Let's begin with the starting design, a nanobody modelled against a DUF6972 domain-containing protein from Cyanobacteriota.

Here is the target: MSGIDRKIILDPRHIAKHLPETPQVQRLLRRGRSAHVFNNAAIMEKVTQAIVEKGEFTGVIRGYERYGLYFAESIGYRINPEDGLSTPLFYGEVKIDAENRYHVIPRTRPSQE

And here is the nanobody: QVQLVESGGGLVQAGGSLRLSCAASGRTSSILAMGWFRRAPGKEREFVATIRLRVNYAFYTDSVKGRFTISRDHAKNTVSLQMNSLRPEDTAVYYCAAIVNPGSVKDESKYSYWGQGTRVTVSA

Numbering runs sequentially along each chain, without an antibody scheme. Structures and outcomes alike are computed rather than measured, with each effect drawn from a comparison of predicted interfaces.

The nanobody sits mainly on two of its loops. In CDR2, Val55, Asn56 and Tyr57 meet the target's helix around Gln26, while Phe59 lies against the target's turn from Pro81 to Gly84. CDR3 hydrogen-bonds to that turn through Ser104, Val105 and Lys106. From the framework, Arg72 forms a salt bridge with target Glu21.

## Candidate 1: R54G and N101S

Arg54, in CDR2, rests on target Tyr77 and shares a backbone hydrogen bond with target Glu21. Asn101, in CDR3, makes no lasting contact. With glycine and serine in their places, predicted affinity is higher, and this becomes our working design.

Gly54 only grazes the target, Ser101 stays clear, and binder Ser104 gains a hydrogen bond to target Asp83. Perhaps the loops settle differently, but we can't credit either edit alone.

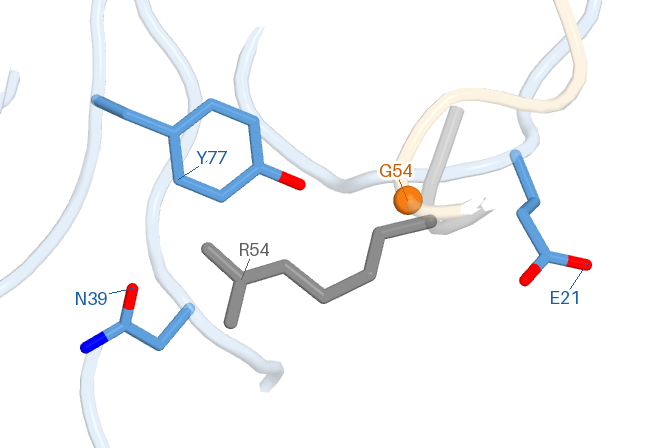
R54G, with the old side chain in gray, the new residue in orange, and target Glu21, Asn39 and Tyr77 in blue. In every panel, a dashed line is a polar contact in that particular model; some don't hold up in repeat predictions, and the text doesn't count them.

## Candidate 2: V55I and V105H

Now take two binder valines. Val55 nestles among target Val25, Tyr77 and Ile79, while Val105 pairs backbones with target Asp83 and touches target Gly84. This candidate is predicted to bind far more weakly, so both valines stay.

No reliable pose emerges, which leaves us reasoning from the old contacts. Both replacements are larger, and either could crowd a close fit.

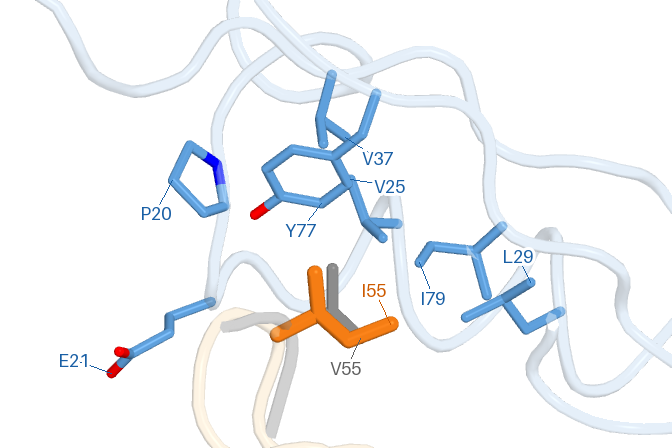
V55I, overlaid on the earlier pose, among target Val25, Tyr77 and Ile79.

## Candidate 3: L53M and F59N

In CDR2, Leu53 just brushes target Glu21, whereas Phe59 covers the target's turn from Pro81 to Gly84. Swap in methionine and asparagine, and predicted affinity is much lower. Neither edit is kept.

The nanobody's placement becomes uncertain. A small polar amide probably cannot replace the ring's broad surface, though the methionine may contribute too.

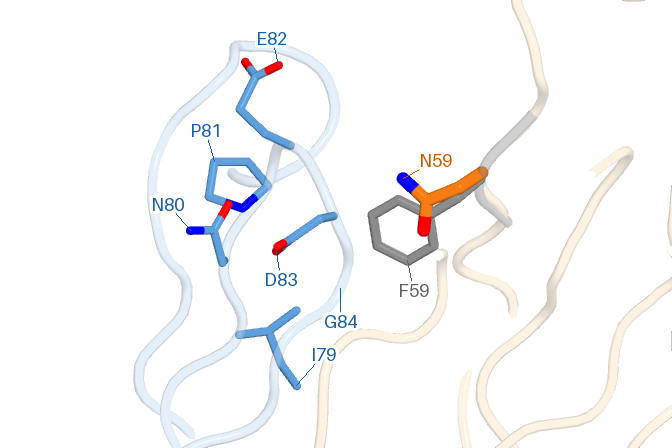
F59N, superimposed on the earlier pose, beside target Ile79 through Gly84.

## Candidate 4: F59Y and K106L

What if Phe59 keeps its ring against the turn and gains a hydroxyl? Alongside that edit, leucine replaces Lys106, which hydrogen-bonds to the backbone of target Glu82 and leans on target Asp83. Predicted affinity is lower, and the working design stands.

Tyr59 preserves the packing and adds a hydrogen bond to the backbone of target Asn80. Leu106 still touches target Asp83, but the bond to target Glu82 goes, as does one from binder Ser104 to target Asp83. Losing those bonds, and a positive charge beside two acids, may outweigh the gain.

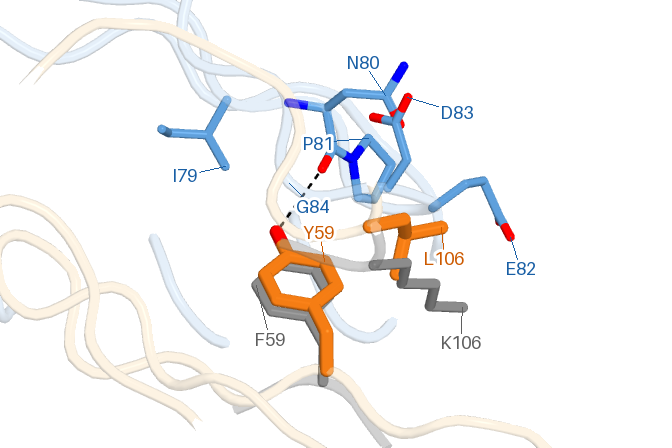
F59Y and K106L with target Asn80, Glu82 and Asp83.

## Candidate 5: Y57F and S104N

Binder Tyr57 lies along target Gln26, Leu29 and Arg30, hydrogen-bonding to that arginine's backbone. Binder Ser104 hydrogen-bonds to target Asp83. Exchanging them for phenylalanine and asparagine gives a much lower predicted affinity, so we move on without them.

There is no dependable pose to inspect. Phenylalanine lacks the hydroxyl and asparagine has a different reach, so either could disrupt a hydrogen bond.

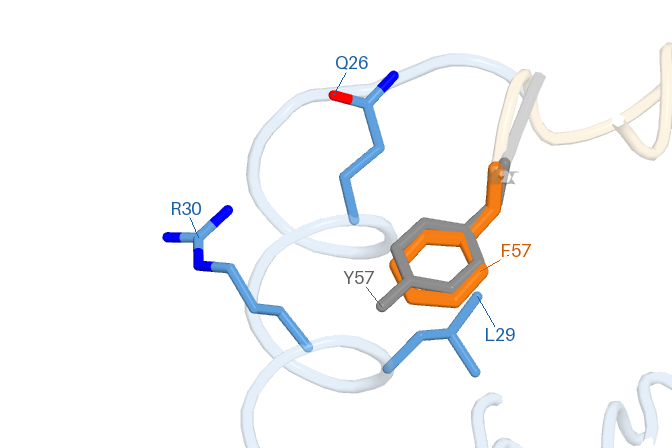
Y57F beside target Gln26, Leu29 and Arg30.

## Candidate 6: L32N and R52L

Leu32, in CDR1, has no persistent contact with the target. Arg52, in CDR2, touches target Ile79 and hydrogen-bonds to the backbone of target Gly84. With asparagine at 32 and leucine at 52, the nanobody is predicted to bind more tightly, and both edits join the working design.

Asn32 stays off the interface, and Leu52 only skims target Ile79 and Gly84. Binder Val55 now reaches target Pro20, while binder Ser104 loses its bond to the backbone of target Asp83. A compact hydrophobic residue may suit position 52, but the contacts don't clearly explain the gain.

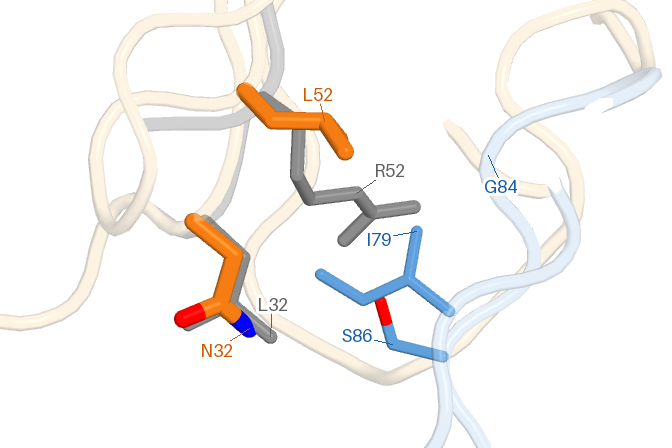
R52L and L32N, shown with target Ile79, Gly84 and Ser86.

## Candidate 7: F59N and S104Y

Phe59, now resting on target Glu82 through Gly84, again becomes asparagine. Ser104, still hydrogen-bonded to target Asp83, becomes tyrosine. Binding is predicted to be far weaker, and the pair is dropped.

We get no trustworthy placement. Both edits face the same turn, where one plausibly removes packing and the other adds too much bulk.

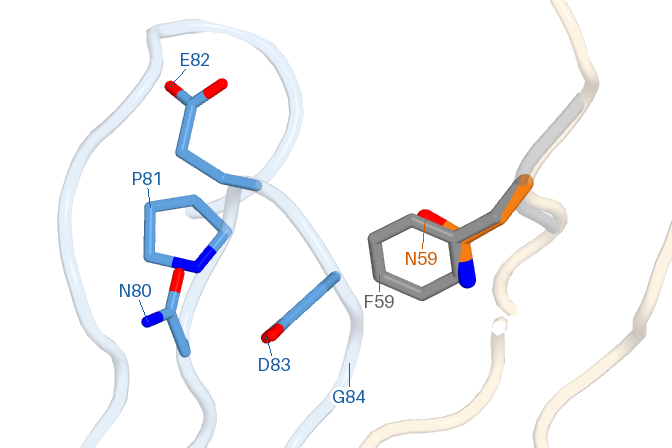
F59N, placed on the earlier pose, against target Asn80 through Gly84.

## Candidate 8: G54A and V105P

Here alanine replaces Gly54, which lightly touches target Pro20, Glu21 and Tyr77. Proline replaces Val105, the backbone partner of target Asp83. Predicted affinity comes out far lower, leaving the working design as it is.

The pose is unresolved, but chemistry offers a suspect. Proline has no backbone NH to donate and restricts loop shape, so it could break that pairing.

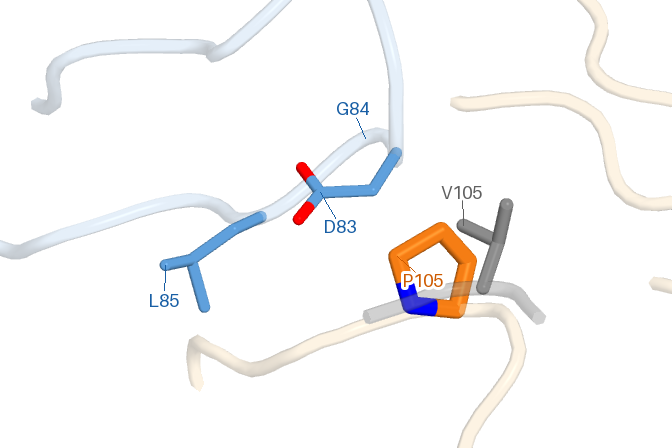
V105P next to target Asp83, Gly84 and Leu85.

## Candidate 9: L52P and S104E

Binder Leu52 has glancing contact with target Ile79 and Gly84, and binder Ser104 bonds to target Asp83. Carrying proline and glutamate instead, this candidate is predicted to bind much more weakly and is set aside.

Without a settled pose, we can only infer why. Glutamate may repel the target's aspartate, and proline may distort CDR2.

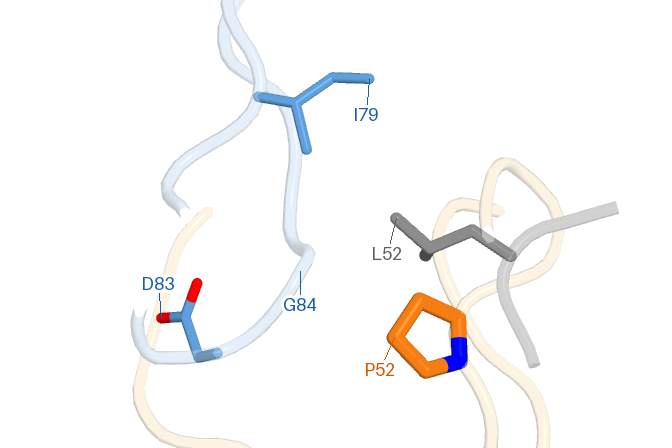
L52P near target Ile79, Asp83 and Gly84.

## Candidate 10: N56D and P102W

Asn56, in CDR2, uses its backbone to hydrogen-bond to target Gln26. Pro102, in CDR3, grazes target Ser86. With aspartate and tryptophan there, predicted affinity is much lower, so neither goes forward.

The modelled complex is too uncertain to read. A new charge could disturb CDR2, or trading a rigid proline for a bulky ring could reshape CDR3.

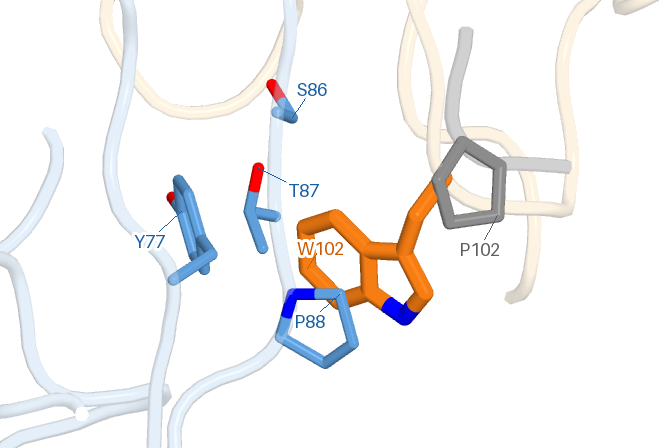
P102W with target Tyr77, Ser86, Thr87 and Pro88.

## Candidate 11: Y57S and K106H

Back at the helix, binder Tyr57 now hydrogen-bonds to the backbones of both target Leu29 and Arg30. At the turn, binder Lys106 bonds to the backbone of target Glu82. Serine and histidine in these positions give far weaker predicted binding, and we keep the originals.

No clear pose results. Serine is probably too short to span tyrosine's contacts, while histidine lacks lysine's reach and dependable charge.

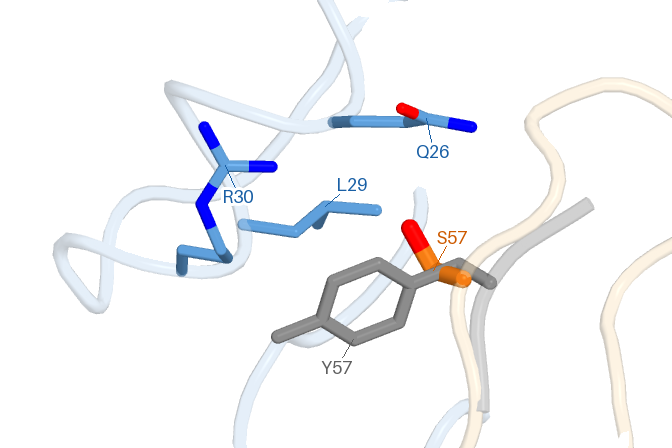
Y57S alongside target Gln26, Leu29 and Arg30.

## Candidate 12: F59T and V105I

Both edits face the turn, where binder Phe59 covers target Glu82 through Gly84 and binder Val105 pairs with target Asp83. Predicted affinity is far lower than the working design's, so both are discarded.

The new contacts can't be assigned reliably. Every candidate so far without a ring at 59 fares badly, which suggests the ring matters, although each carries a second edit.

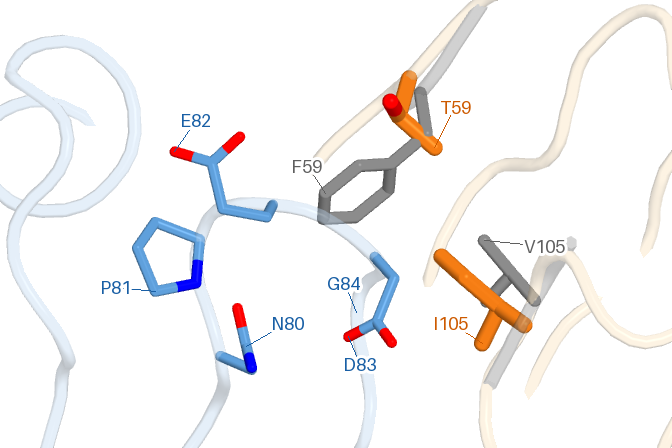
F59T and V105I, overlaid on the earlier pose, by target Asn80 through Gly84.

## Candidate 13: S104Y and V105T

These CDR3 neighbours both hydrogen-bond to target Asp83. Make Ser104 a tyrosine and Val105 a threonine, and the nanobody is predicted to bind much more weakly. The working design holds.

Again the placement is doubtful. Threonine roughly preserves valine's shape, so tyrosine's bulk is a tempting explanation, but added polarity at 105 could also cost something.

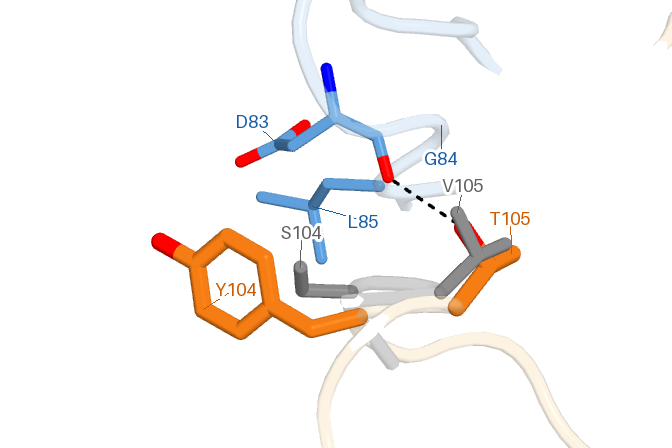
S104Y and V105T beside target Asp83, Gly84 and Leu85.

## Candidate 14: Y57M and S104R

Methionine takes over from Tyr57 on the target's helix, and arginine from Ser104 beside target Asp83. The result is a much lower predicted affinity, and neither edit stays.

You might expect a salt bridge from the arginine, but no credible pose supports one. It may be too long for this spot, and methionine offers neither tyrosine's ring nor its hydroxyl.

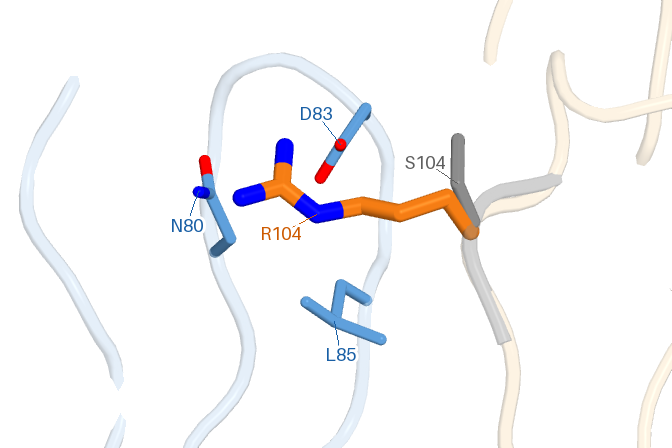
S104R, superimposed on the earlier pose, with target Asn80, Asp83 and Leu85.

## Candidate 15: V55W and Y57A

Binder Val55, tucked against target Pro20, Val25 and Ile79, grows to tryptophan. Binder Tyr57, lying along the target's helix, shrinks to alanine. This pair is predicted to bind far more weakly and is left behind.

We have no firm pose, but tryptophan likely overfills the hydrophobic patch, while alanine would give up most of the helix contact.

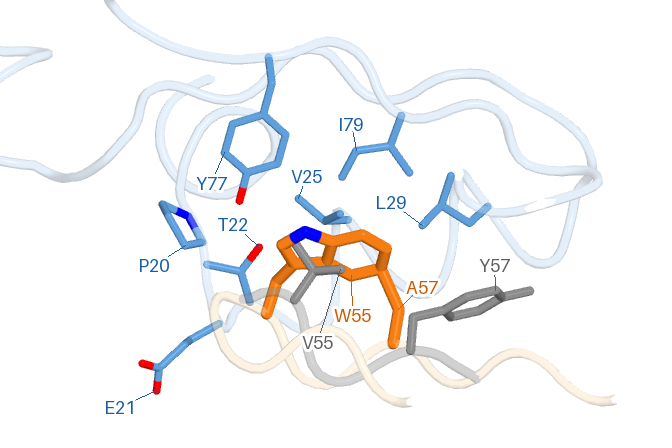
V55W and Y57A with target Pro20, Val25, Leu29, Tyr77 and Ile79.

## Candidate 16: G54R and S101N

These edits reverse those of candidate 1. Binder Gly54 only brushes target Pro20, Glu21 and Tyr77, and binder Ser101 has no stable contact. Predicted affinity is higher, and the working design takes both.

Arg54 rests on target Tyr77, Asn101 stays clear, and binder Leu52 settles against target Gly84. So opposite swaps are each favored, in different backgrounds. Perhaps Arg54 fits better once the nearby positive charge of binder Arg52 is gone, though no candidate isolates that effect.

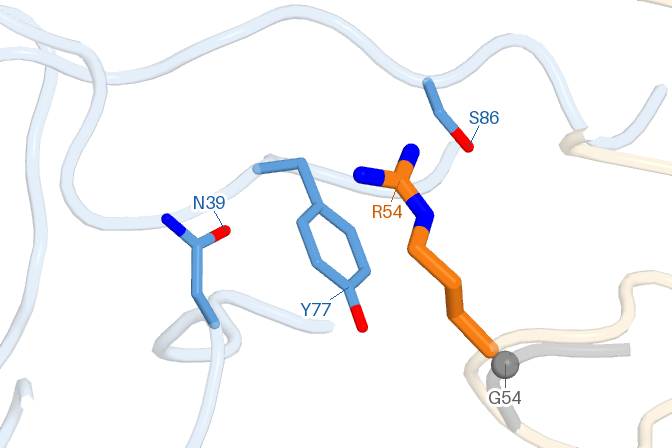
G54R with target Asn39, Tyr77 and Ser86.

## What this target wants

Candidate 16 is the best design overall. It differs from the start only by L32N and R52L, yet its predicted affinity is far higher, and its interface is modelled with confidence.

Here is its sequence: QVQLVESGGGLVQAGGSLRLSCAASGRTSSINAMGWFRRAPGKEREFVATILLRVNYAFYTDSVKGRFTISRDHAKNTVSLQMNSLRPEDTAVYYCAAIVNPGSVKDESKYSYWGQGTRVTVSA

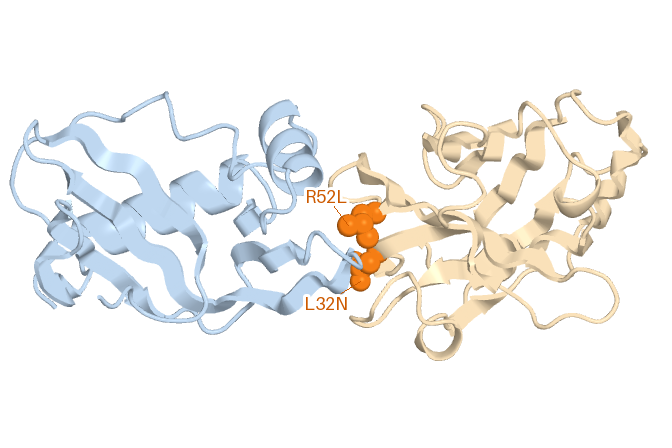
The whole final complex, with the target in pale blue, the binder in pale orange, and the side chains changed by L32N and R52L as orange spheres.

Because the edits come in pairs, our lessons about single positions are inferences. On the helix side, the predictions favor a compact valine at binder position 55, fitted among target Pro20, Val25, Tyr77 and Ile79. The backbones of binder Val55 and Asn56 hold target Gln26, and a tyrosine at 57 supplies both packing and a hydrogen bond. Nearby, binder Arg72 pairs with target Glu21.

At the target's acidic turn, they favor a binder with phenylalanine at 59, a small serine at 104, a valine at 105 whose backbone can pair with target Asp83, and lysine at 106. Around that core, they prefer leucine at 52 together with asparagine at 32 and, in that setting, arginine at 54 with asparagine at 101.

What the predictions discourage is removing the rings at 57 and 59, adding bulk at 55 or 104, putting proline at 52 or 105, and giving up the positive charge that faces the acidic turn.